Client: How does an antibody grip a site full of arginines, with flexible loop backbone and only scattered hydrophobic side chains? The target is the archaeal large ribosomal subunit protein eL33.

Target: MEGTIMNYRRGLGTQRTNQYIVQVEGVKEKSKADSLSGRKVVWKTTSGKEIVGKISKAHGNSGAVLARFNQGLPGQAVGTKVAISD

Starting Fv: VH: QVQLVQSGAEVKKPGASVKVSCKASGYSDDDYIMNWVRQATGQGLEWMGGMDVDEGDTGYAQKFQGRVTMTTNTAISTAYMELSSLRSEDTAVYYCVREEPFVSGGKLYYIEEPWGQGTLVTVSS VL: QSVLTQPPSASGTPGQRVTISCSGSSSLIANGYVSWYQQLPGTAPKLLIYSDNQRHSGVPDRFSGSKSGTSASLAIGGLQSEDEADYYCAAIGSGPNGITVFGGGTRLTVL

Folding the sequences together gives this model.
């Protein structure tokens, strides 16, 4: 399944470059978003290199999730797709 | 439907500390940021800082760094802002403000409501 | 230092359209999330506009928000006497280090 990187998690003056708000395709409620906790997420660079992360939990009540990646994503990653697997 | 109810007005002497509470009612979700904003009489709104109530992370405006501490007690849905080393210019109304992210139509939004009713803190000798 | 700049005052007559500006850095305005508040004397601020241009529930459609470049605007059409108040912009800055900044406020007088 796919998701879209919406933005960084808000940093409150502290840098949080590896946490992102992700909208998962077809998920519109908190309970379904929470069921995705622990799933692997993968973002691909333009050269095909993969940056891997995991869904931490639902974010908000509208079906978005927080994802934590092993390293920060480049700024152009906002608005792009990620792959979500088991 | 969510309401933020703040603790009552306080009178403090210079050098003391104040701790203002902000209780959320009708809501149990922890996916928001609690912001604190103050307003001195006849002055503008000033952001003091915020706390991600889920992760416990805080960020403070530079002006208040070292004097402000924001905490929560999630068991009773209450946020706290403590300001130390009070001065007369800290006399103000202090507000808590909930900030909730949401996604609609493929876009991310932030909505800054509700506001608490405000807590007047008066610092005088 | 992160600053949002508003004119200190604005005025109009009933029925006119008034625009209140808010300018700041690219990270605050262009790439951030701008909100607008109305404050009547002795009351807490009331949210009018969130996330640049989204009208909060119960706010009349004569209030609108917009932004272009490093400037945001609140427009009030069909001005009414009850619109006499203080108006604040605020912004959530973009990027992982985002902070919140308030403008200095604009006192609107309805003549």
């Amino acid at each position: 399944m796919e998701g879209t990187i919406m933005n960084y998690r808000r940093g409150l003056g502290t840098q949080r470059t590896n946490q992102y708000i992700v909208q998962v395709e077809g998920v519109k409620e908190k309970s379904k978003a929470d069921s995705l906790s622990g799933r692997k997420v993968v973002w691909k660079t333009t050269s095909g290199k993969e940056i891997v992360g995991k869904i931490s939990k639902a974010h908000g009540n509208s079906g978005a999730v927080l994802a934590r990646f092993n390293q920060g994503l480049p700024g152009q990653a906002v608005g792009t797709k990620v792959a979500i697997s088991d | 439907q969510v309401q933020l109810v703040q603790s009552g007005a306080e009178v403090k002497k210079p050098g003391a500390s104040v701790k203002v509470s902000c209780k959320a009612s009708g809501y149990s979700d922890d996916d928001y940021i609690m912001n604190w904003v103050r307003q001195a009489t006849g002055q503008g709104l000033e952001w003091m800082g915020g706390m991600d109530v889920d992760e416990g992370d805080t960020g403070y405006a530079q002006k208040f760094q070292g004097r402000v501490t924001m905490t929560t007690n999630t068991a009773i849905s209450t946020a706290y802002m403590e300001l130390s080393s009070l001065r007369s210019e800290d006399t103000a109304v202090y507000y808590c403000v909930r900030e909730e992210p949401f996604v609609s139509g493929g876009k991310l939004y932030y909505i800054e409501e509700p506001w608490g009713q405000g807590t007047l803190v008066t610092v005088s000798s | 230092q992160s600053v949002l700049t508003q004119p200190p005052s604005a005025s109009g007559t009933p029925g006119q359209r008034v625009t209140i500006s808010c300018s700041g850095s690219s990270s605050l305005i262009a790439n951030g999330y701008v909100s607008w508040y109305q404050q009547l004397p002795g009351t807490a601020p009331k949210l009018l506009i969130y996330s640049d241009n989204q009208r909060h529930s119960g706010v009349p459609d004569r209030f609108s928000g917009s932004k272009s470049g490093t400037s945001a605007s609140l427009a009030i059409g069909g001005l009414q006497s009850e619109d006499e108040a203080d108006y604040y912009c605020a912004a959530i800055g973009s990027g992982p280090n985002g902070i919140t900044v308030f403008g200095g406020g604009t006192r609107l007088t309805v003549l």

Consultant: Acids can pair with those charges, but burying charge costs water contacts, so shape matters too. Every structure and binding effect here is computed, not measured. H: and L: mark the binder's heavy and light chains, each numbered sequentially; unprefixed residues are the target's. The reference is the best design so far.

Client: The opening swap is H:isoleucine 33 to glutamine. The isoleucine rests against Arg10 and Leu12. Does that weaken or strengthen the association?

Consultant: It is predicted to weaken it. No reliable pose emerges; a polar amide probably suits leucine's greasy surface poorly.

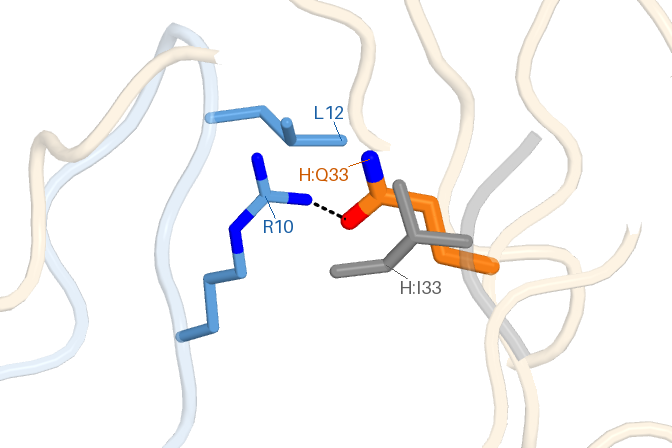
H:isoleucine 33 to glutamine beside Arg10 and Leu12, with old side chains gray, new ones orange and target residues blue. In every panel, a dashed line is a polar contact in that particular model; the text follows the consensus of the predictions, so the two can differ.

Client: Take H:aspartate 29 to phenylalanine, H:glutamate 100 to aspartate, H:serine 104 to phenylalanine and L:glycine 98 to alanine. The aspartate pairs with Lys30, the glutamate hydrogen-bonds to Asn61, the serine has no stable contact, and the glycine's backbone bonds to Leu12 and Gly13. Help or hurt?

Consultant: They hurt predicted binding. The placement is uncertain, and no single swap can be blamed.

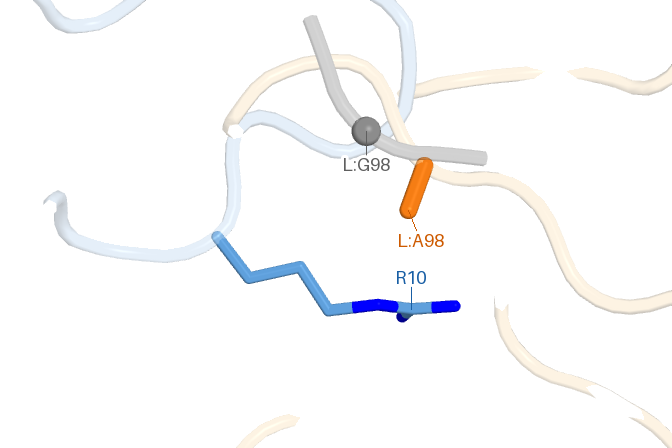
L:glycine 98 to alanine, with Arg10.

Client: Is binding better with H:aspartate 52 to proline, L:asparagine 97 to glycine and L:glycine 98 to tyrosine? The aspartate bridges Arg9 and Arg16, the asparagine holds Gln15, and the glycine meets the Leu12 and Gly13 backbone.

Consultant: No, it is predicted to be worse, with no dependable pose. Removing an arginine partner while reshaping the light-chain loop may be too disruptive.

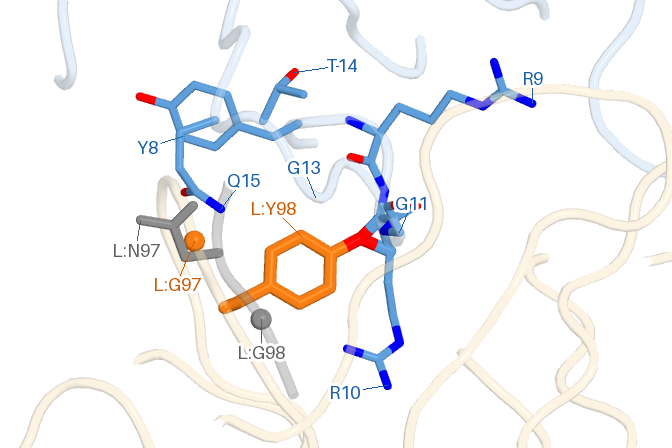
L:glycine 98 to tyrosine and L:asparagine 97 to glycine, near Arg10, Gly13 and Gln15.

Client: H:Asp31 pairs with Lys30 and bonds to Gly60's backbone. Does H:aspartate 31 to serine weaken or strengthen things?

Consultant: It strengthens modelled binding and becomes the reference. Serine nestles against Gly60. Elsewhere, salt bridges rearrange and H:Trp47 reaches Leu12. H:Asp29 still serves Lys30, so the acid at 31 may have been surplus.

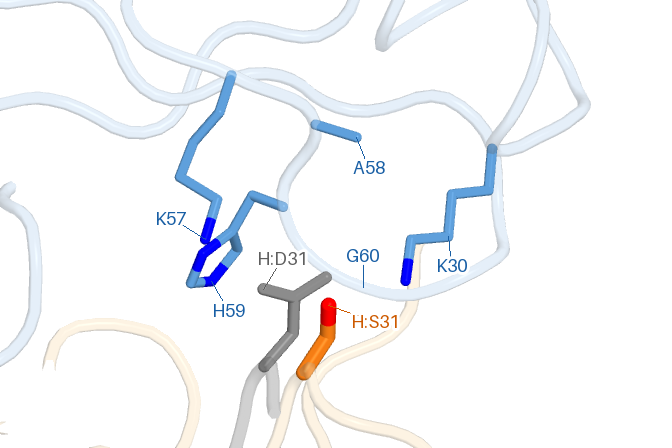
H:aspartate 31 to serine, near Lys30, His59 and Gly60.

Client: What about H:aspartate 29 to asparagine? Besides pairing with Lys30, that aspartate bonds to Asn61. Help or hurt?

Consultant: Neither, by prediction, so the reference stands. Asparagine only grazes both residues, while L:Gly98 regains a backbone bond to Gly13. This salt bridge appears dispensable.

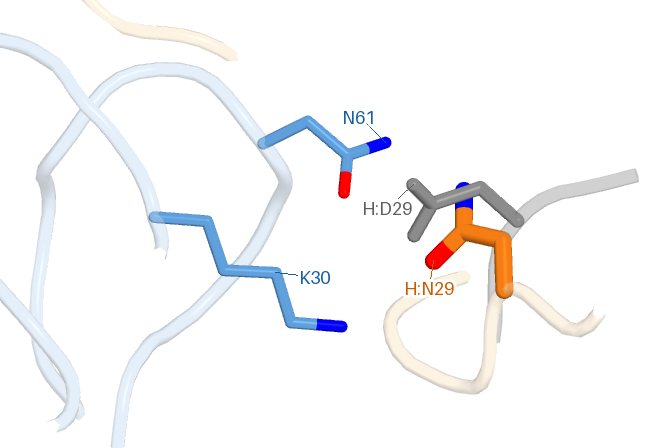
H:aspartate 29 to asparagine, with Lys30 and Asn61.

Client: Is binding better with H:glutamate 55 to aspartate, H:glycine 106 to serine, H:tyrosine 110 to methionine and L:glycine 98 to proline? The glutamate contacts Arg9 and pairs with Lys57. H:Gly106 skims Met6 and Gln23, the tyrosine skims Ile21, and L:Gly98 bonds to Arg10 and Leu12.

Consultant: No, the prediction is far worse, with no trustworthy placement. Proline lacks a backbone NH and aspartate has less reach; either could contribute.

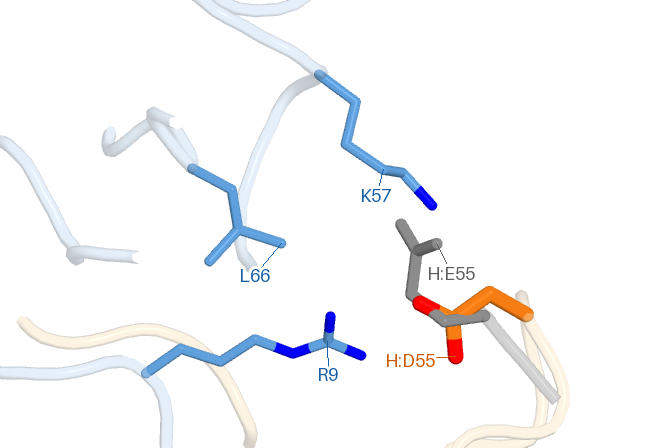
H:glutamate 55 to aspartate, overlaid on the reference pose near Arg9, Lys57 and Leu66.

Client: H:Gly50 just brushes Leu12. Does H:glycine 50 to alanine weaken or strengthen the association?

Consultant: The model says it weakens it, and the pose is unresolved. Perhaps even a methyl group crowds the space beside Leu12.

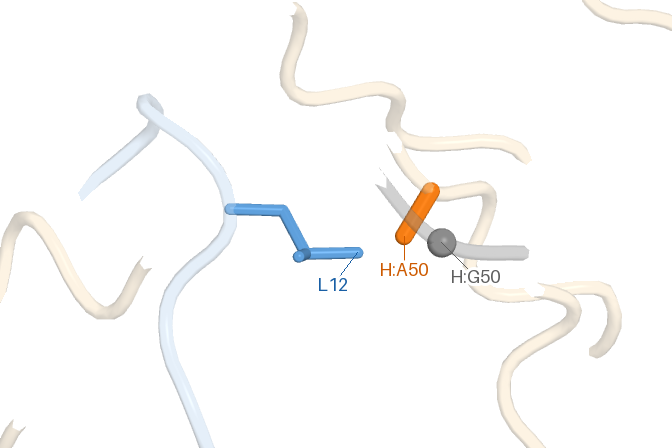
H:glycine 50 to alanine, with Leu12.

Client: Consider H:aspartate 57 to tryptophan, H:proline 101 to tyrosine and L:isoleucine 99 to glutamine. The aspartate bridges Arg9 and Arg16, the proline leans on His59, and the isoleucine grazes Arg10, Leu12 and Gly13. Help or hurt?

Consultant: They help predicted binding greatly, and all three enter the reference. Tryptophan lies against Arg9, Arg10 and Gln19, bonding to Arg10's backbone. Tyrosine covers Ile21 and His59, and glutamine bonds to Leu12's backbone. Broad aromatic contact plausibly outweighs the lost salt bridges, though the credit can't be divided.

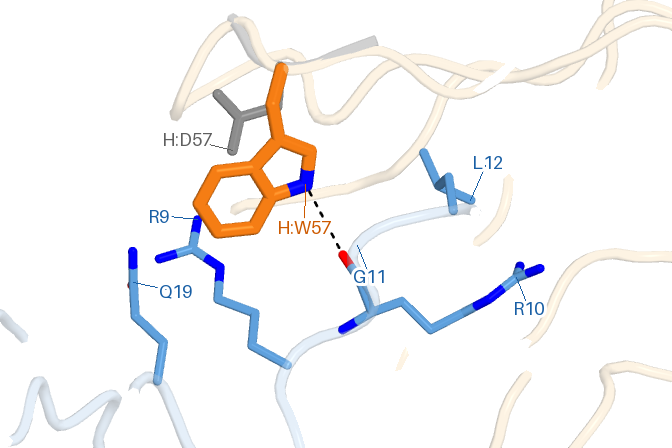
H:aspartate 57 to tryptophan near Arg9, Arg10 and Gln19, with the old binder overlaid on the new pose.

Client: Is binding better with H:glycine 106 to valine? The glycine hardly reaches Met6.

Consultant: No, it is expected to be much worse. Valine also hardly reaches Met6, and H:Trp57 loses its packing against Arg10. Contacts explain little here; the loop may need glycine's backbone freedom.

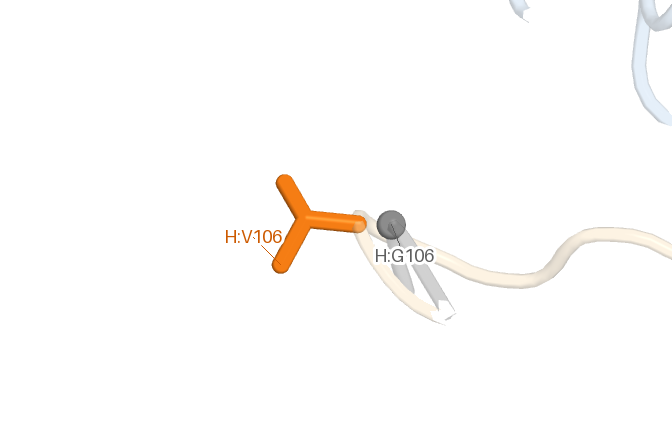
H:glycine 106 to valine, with no target residue close enough to show.

Client: Now H:aspartate 30 to leucine, L:proline 96 to histidine and L:glutamine 99 to valine. The aspartate engages Lys30, His59 and Gly60; the proline, Tyr8, Gln15 and Thr17; the glutamine, Leu12 and Gly13. Weaker or stronger?

Consultant: Much weaker, as modelled. Leucine makes no lasting contact and valine only faint ones, although histidine touches Tyr8 and Arg16 and adds backbone bonds. Losing the aspartate's hold is a plausible cause.

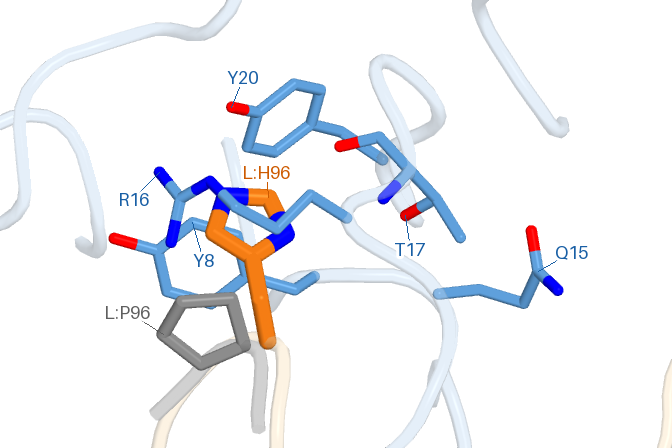
L:proline 96 to histidine, near Tyr8, Arg16 and Thr17.

Client: Do H:aspartate 30 to asparagine, H:isoleucine 33 to glutamate, L:glycine 95 to methionine and L:proline 96 to tyrosine help or hurt? The aspartate and proline have those same partners, the isoleucine meets Arg10 and Leu12, and the glycine skims Tyr8.

Consultant: They hurt badly in the prediction, leaving no credible pose. Charge beside Leu12 and extra bulk near Tyr8 are both suspects.

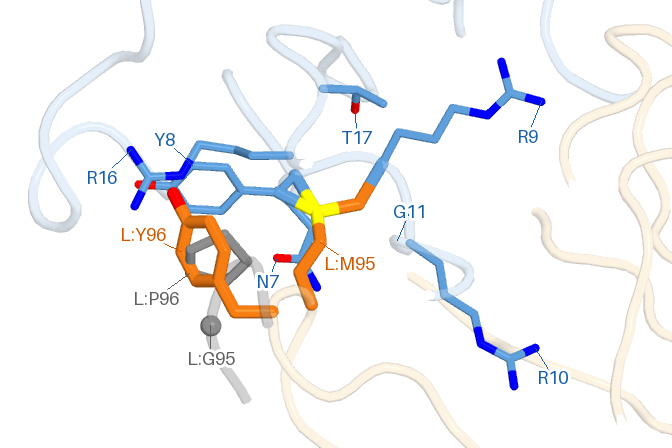
L:proline 96 to tyrosine and L:glycine 95 to methionine, near Tyr8, Arg10 and Thr17.

Client: Is binding better with H:isoleucine 33 to leucine, H:tyrosine 101 to asparagine, L:proline 96 to alanine and L:glycine 98 to serine? The tyrosine covers Ile21 and His59, the glycine grazes Arg10, Leu12 and Gly13, and the other two sit as before.

Consultant: No, computed binding is far worse. Leucine and alanine keep the old partners, and serine bonds to Arg10 and Leu12. But asparagine holds only His59, and H:Asp30 lets go of His59 and Gly60. The added hydrogen bonds apparently cannot replace the lost packing.

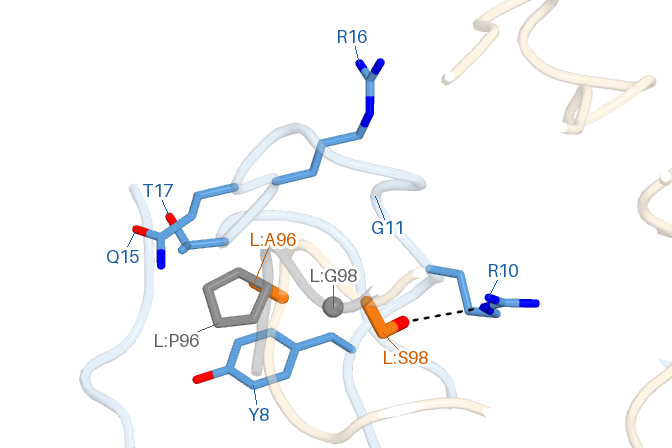
L:proline 96 to alanine and L:glycine 98 to serine, near Tyr8, Arg10 and Gln15.

Client: Take H:glycine 56 to aspartate, H:glutamate 100 to aspartate, L:glycine 98 to alanine and L:glutamine 99 to valine. Neither heavy-chain residue has a steady partner, L:Gly98 has only glancing contacts, and the glutamine holds Leu12 and Gly13. Weaker or stronger?

Consultant: Stronger, by prediction, and all four carry forward. Neither aspartate finds a partner. Alanine bonds backbone to backbone with Leu12, while valine presses on Leu12 and bonds to Arg10 through its backbone. H:Trp57 shifts toward Gly11, and H:Asp52 regains Arg16. Three of these swaps appeared in losing rounds, so their surroundings probably matter.

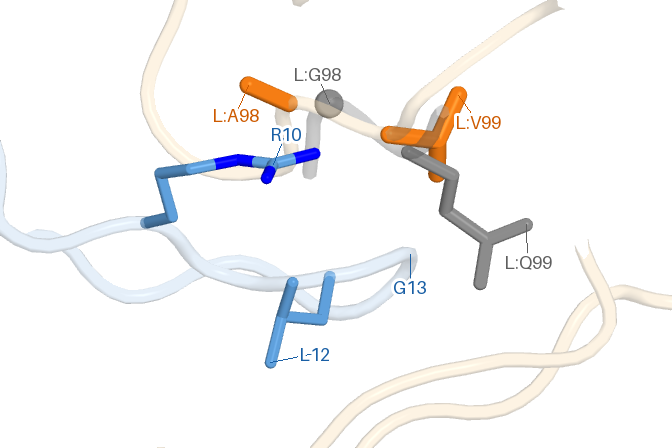
L:glutamine 99 to valine and L:glycine 98 to alanine, with Arg10, Leu12 and Gly13.

Client: Do H:tryptophan 57 to aspartate, L:tyrosine 33 to aspartate and L:alanine 98 to glycine help or hurt? The tryptophan covers Gly11, Thr14, Gln15 and Arg16, the tyrosine brushes Asn7, and the alanine bonds to Leu12.

Consultant: They hurt predicted binding severely. H:Asp57 touches only Leu12, L:Asp33 finds no partner, and glycine bonds to Arg10 instead. A small acid seems a poor substitute for the ring, though that swap isn't isolated.

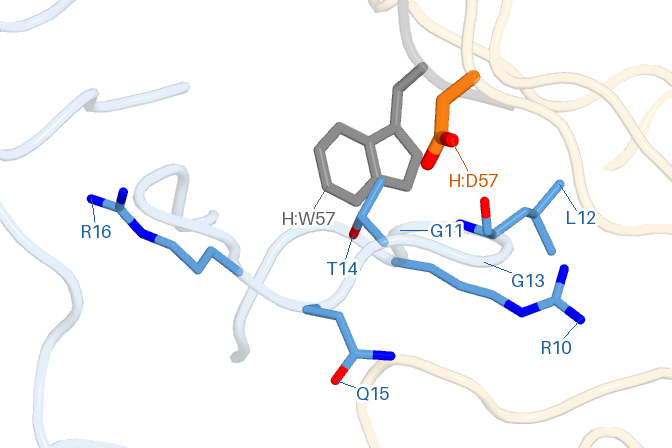
H:tryptophan 57 to aspartate, near Gly11, Leu12 and Arg16.

Client: Is binding better with H:serine 31 to phenylalanine, H:tyrosine 101 to arginine and H:glycine 106 to tyrosine? The serine bonds to Arg9, the tyrosine covers Ile21, His59 and Leu66, and the glycine skims Met6.

Consultant: No, the prediction is much worse, without a convincing pose. Arginine may be repelled by this basic face, and replacing H:Gly106 was already costly alone.

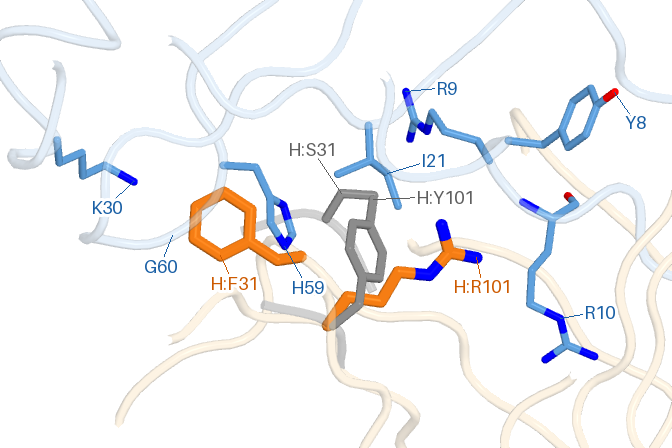
H:tyrosine 101 to arginine and H:serine 31 to phenylalanine, overlaid on the reference pose near Arg9, Ile21 and His59.

Client: Which design comes out best?

Consultant: The one from round 13, which also carries the swaps from rounds 4 and 8. It is predicted to bind far better than the start, with a confidently modelled interface.

Final Fv: VH: QVQLVQSGAEVKKPGASVKVSCKASGYSDDSYIMNWVRQATGQGLEWMGGMDVDEDWTGYAQKFQGRVTMTTNTAISTAYMELSSLRSEDTAVYYCVREDYFVSGGKLYYIEEPWGQGTLVTVSS VL: QSVLTQPPSASGTPGQRVTISCSGSSSLIANGYVSWYQQLPGTAPKLLIYSDNQRHSGVPDRFSGSKSGTSASLAIGGLQSEDEADYYCAAIGSGPNAVTVFGGGTRLTVL

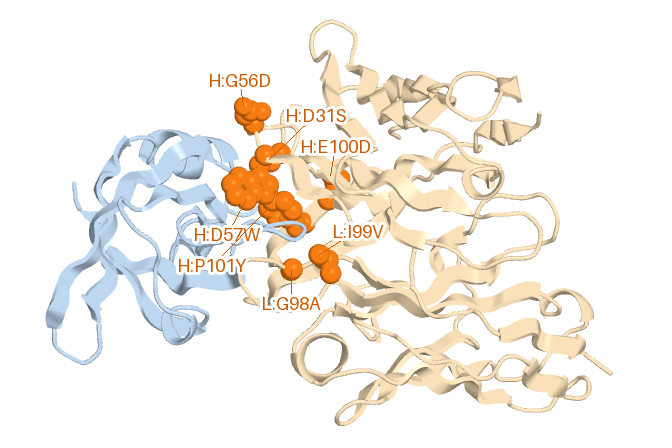
The final complex, with the target pale blue, the binder pale orange and changed side chains as orange spheres.

Client: So what does this target want?

Consultant: The predictions favor acids combined with broad packing. H:Asp52, H:Asp54 and H:Glu55 surround Arg9, H:Glu99 pairs with Arg10, and H:Asp30 holds Lys30, His59 and Gly60. Aromatic rings appear to suit H:57, against the loop from Gly11 to Arg16, and H:101, over Ile21, His59 and Leu66. Leu12 takes nonpolar neighbors such as H:Ile33 and L:Val99, while L:Pro96 through L:Ala98 bond to that loop's backbone.

The single swaps give the clearest guidance. They favor serine over aspartate at H:31 and keeping glycine at H:50 and H:106, and they argue against a polar side chain at H:33.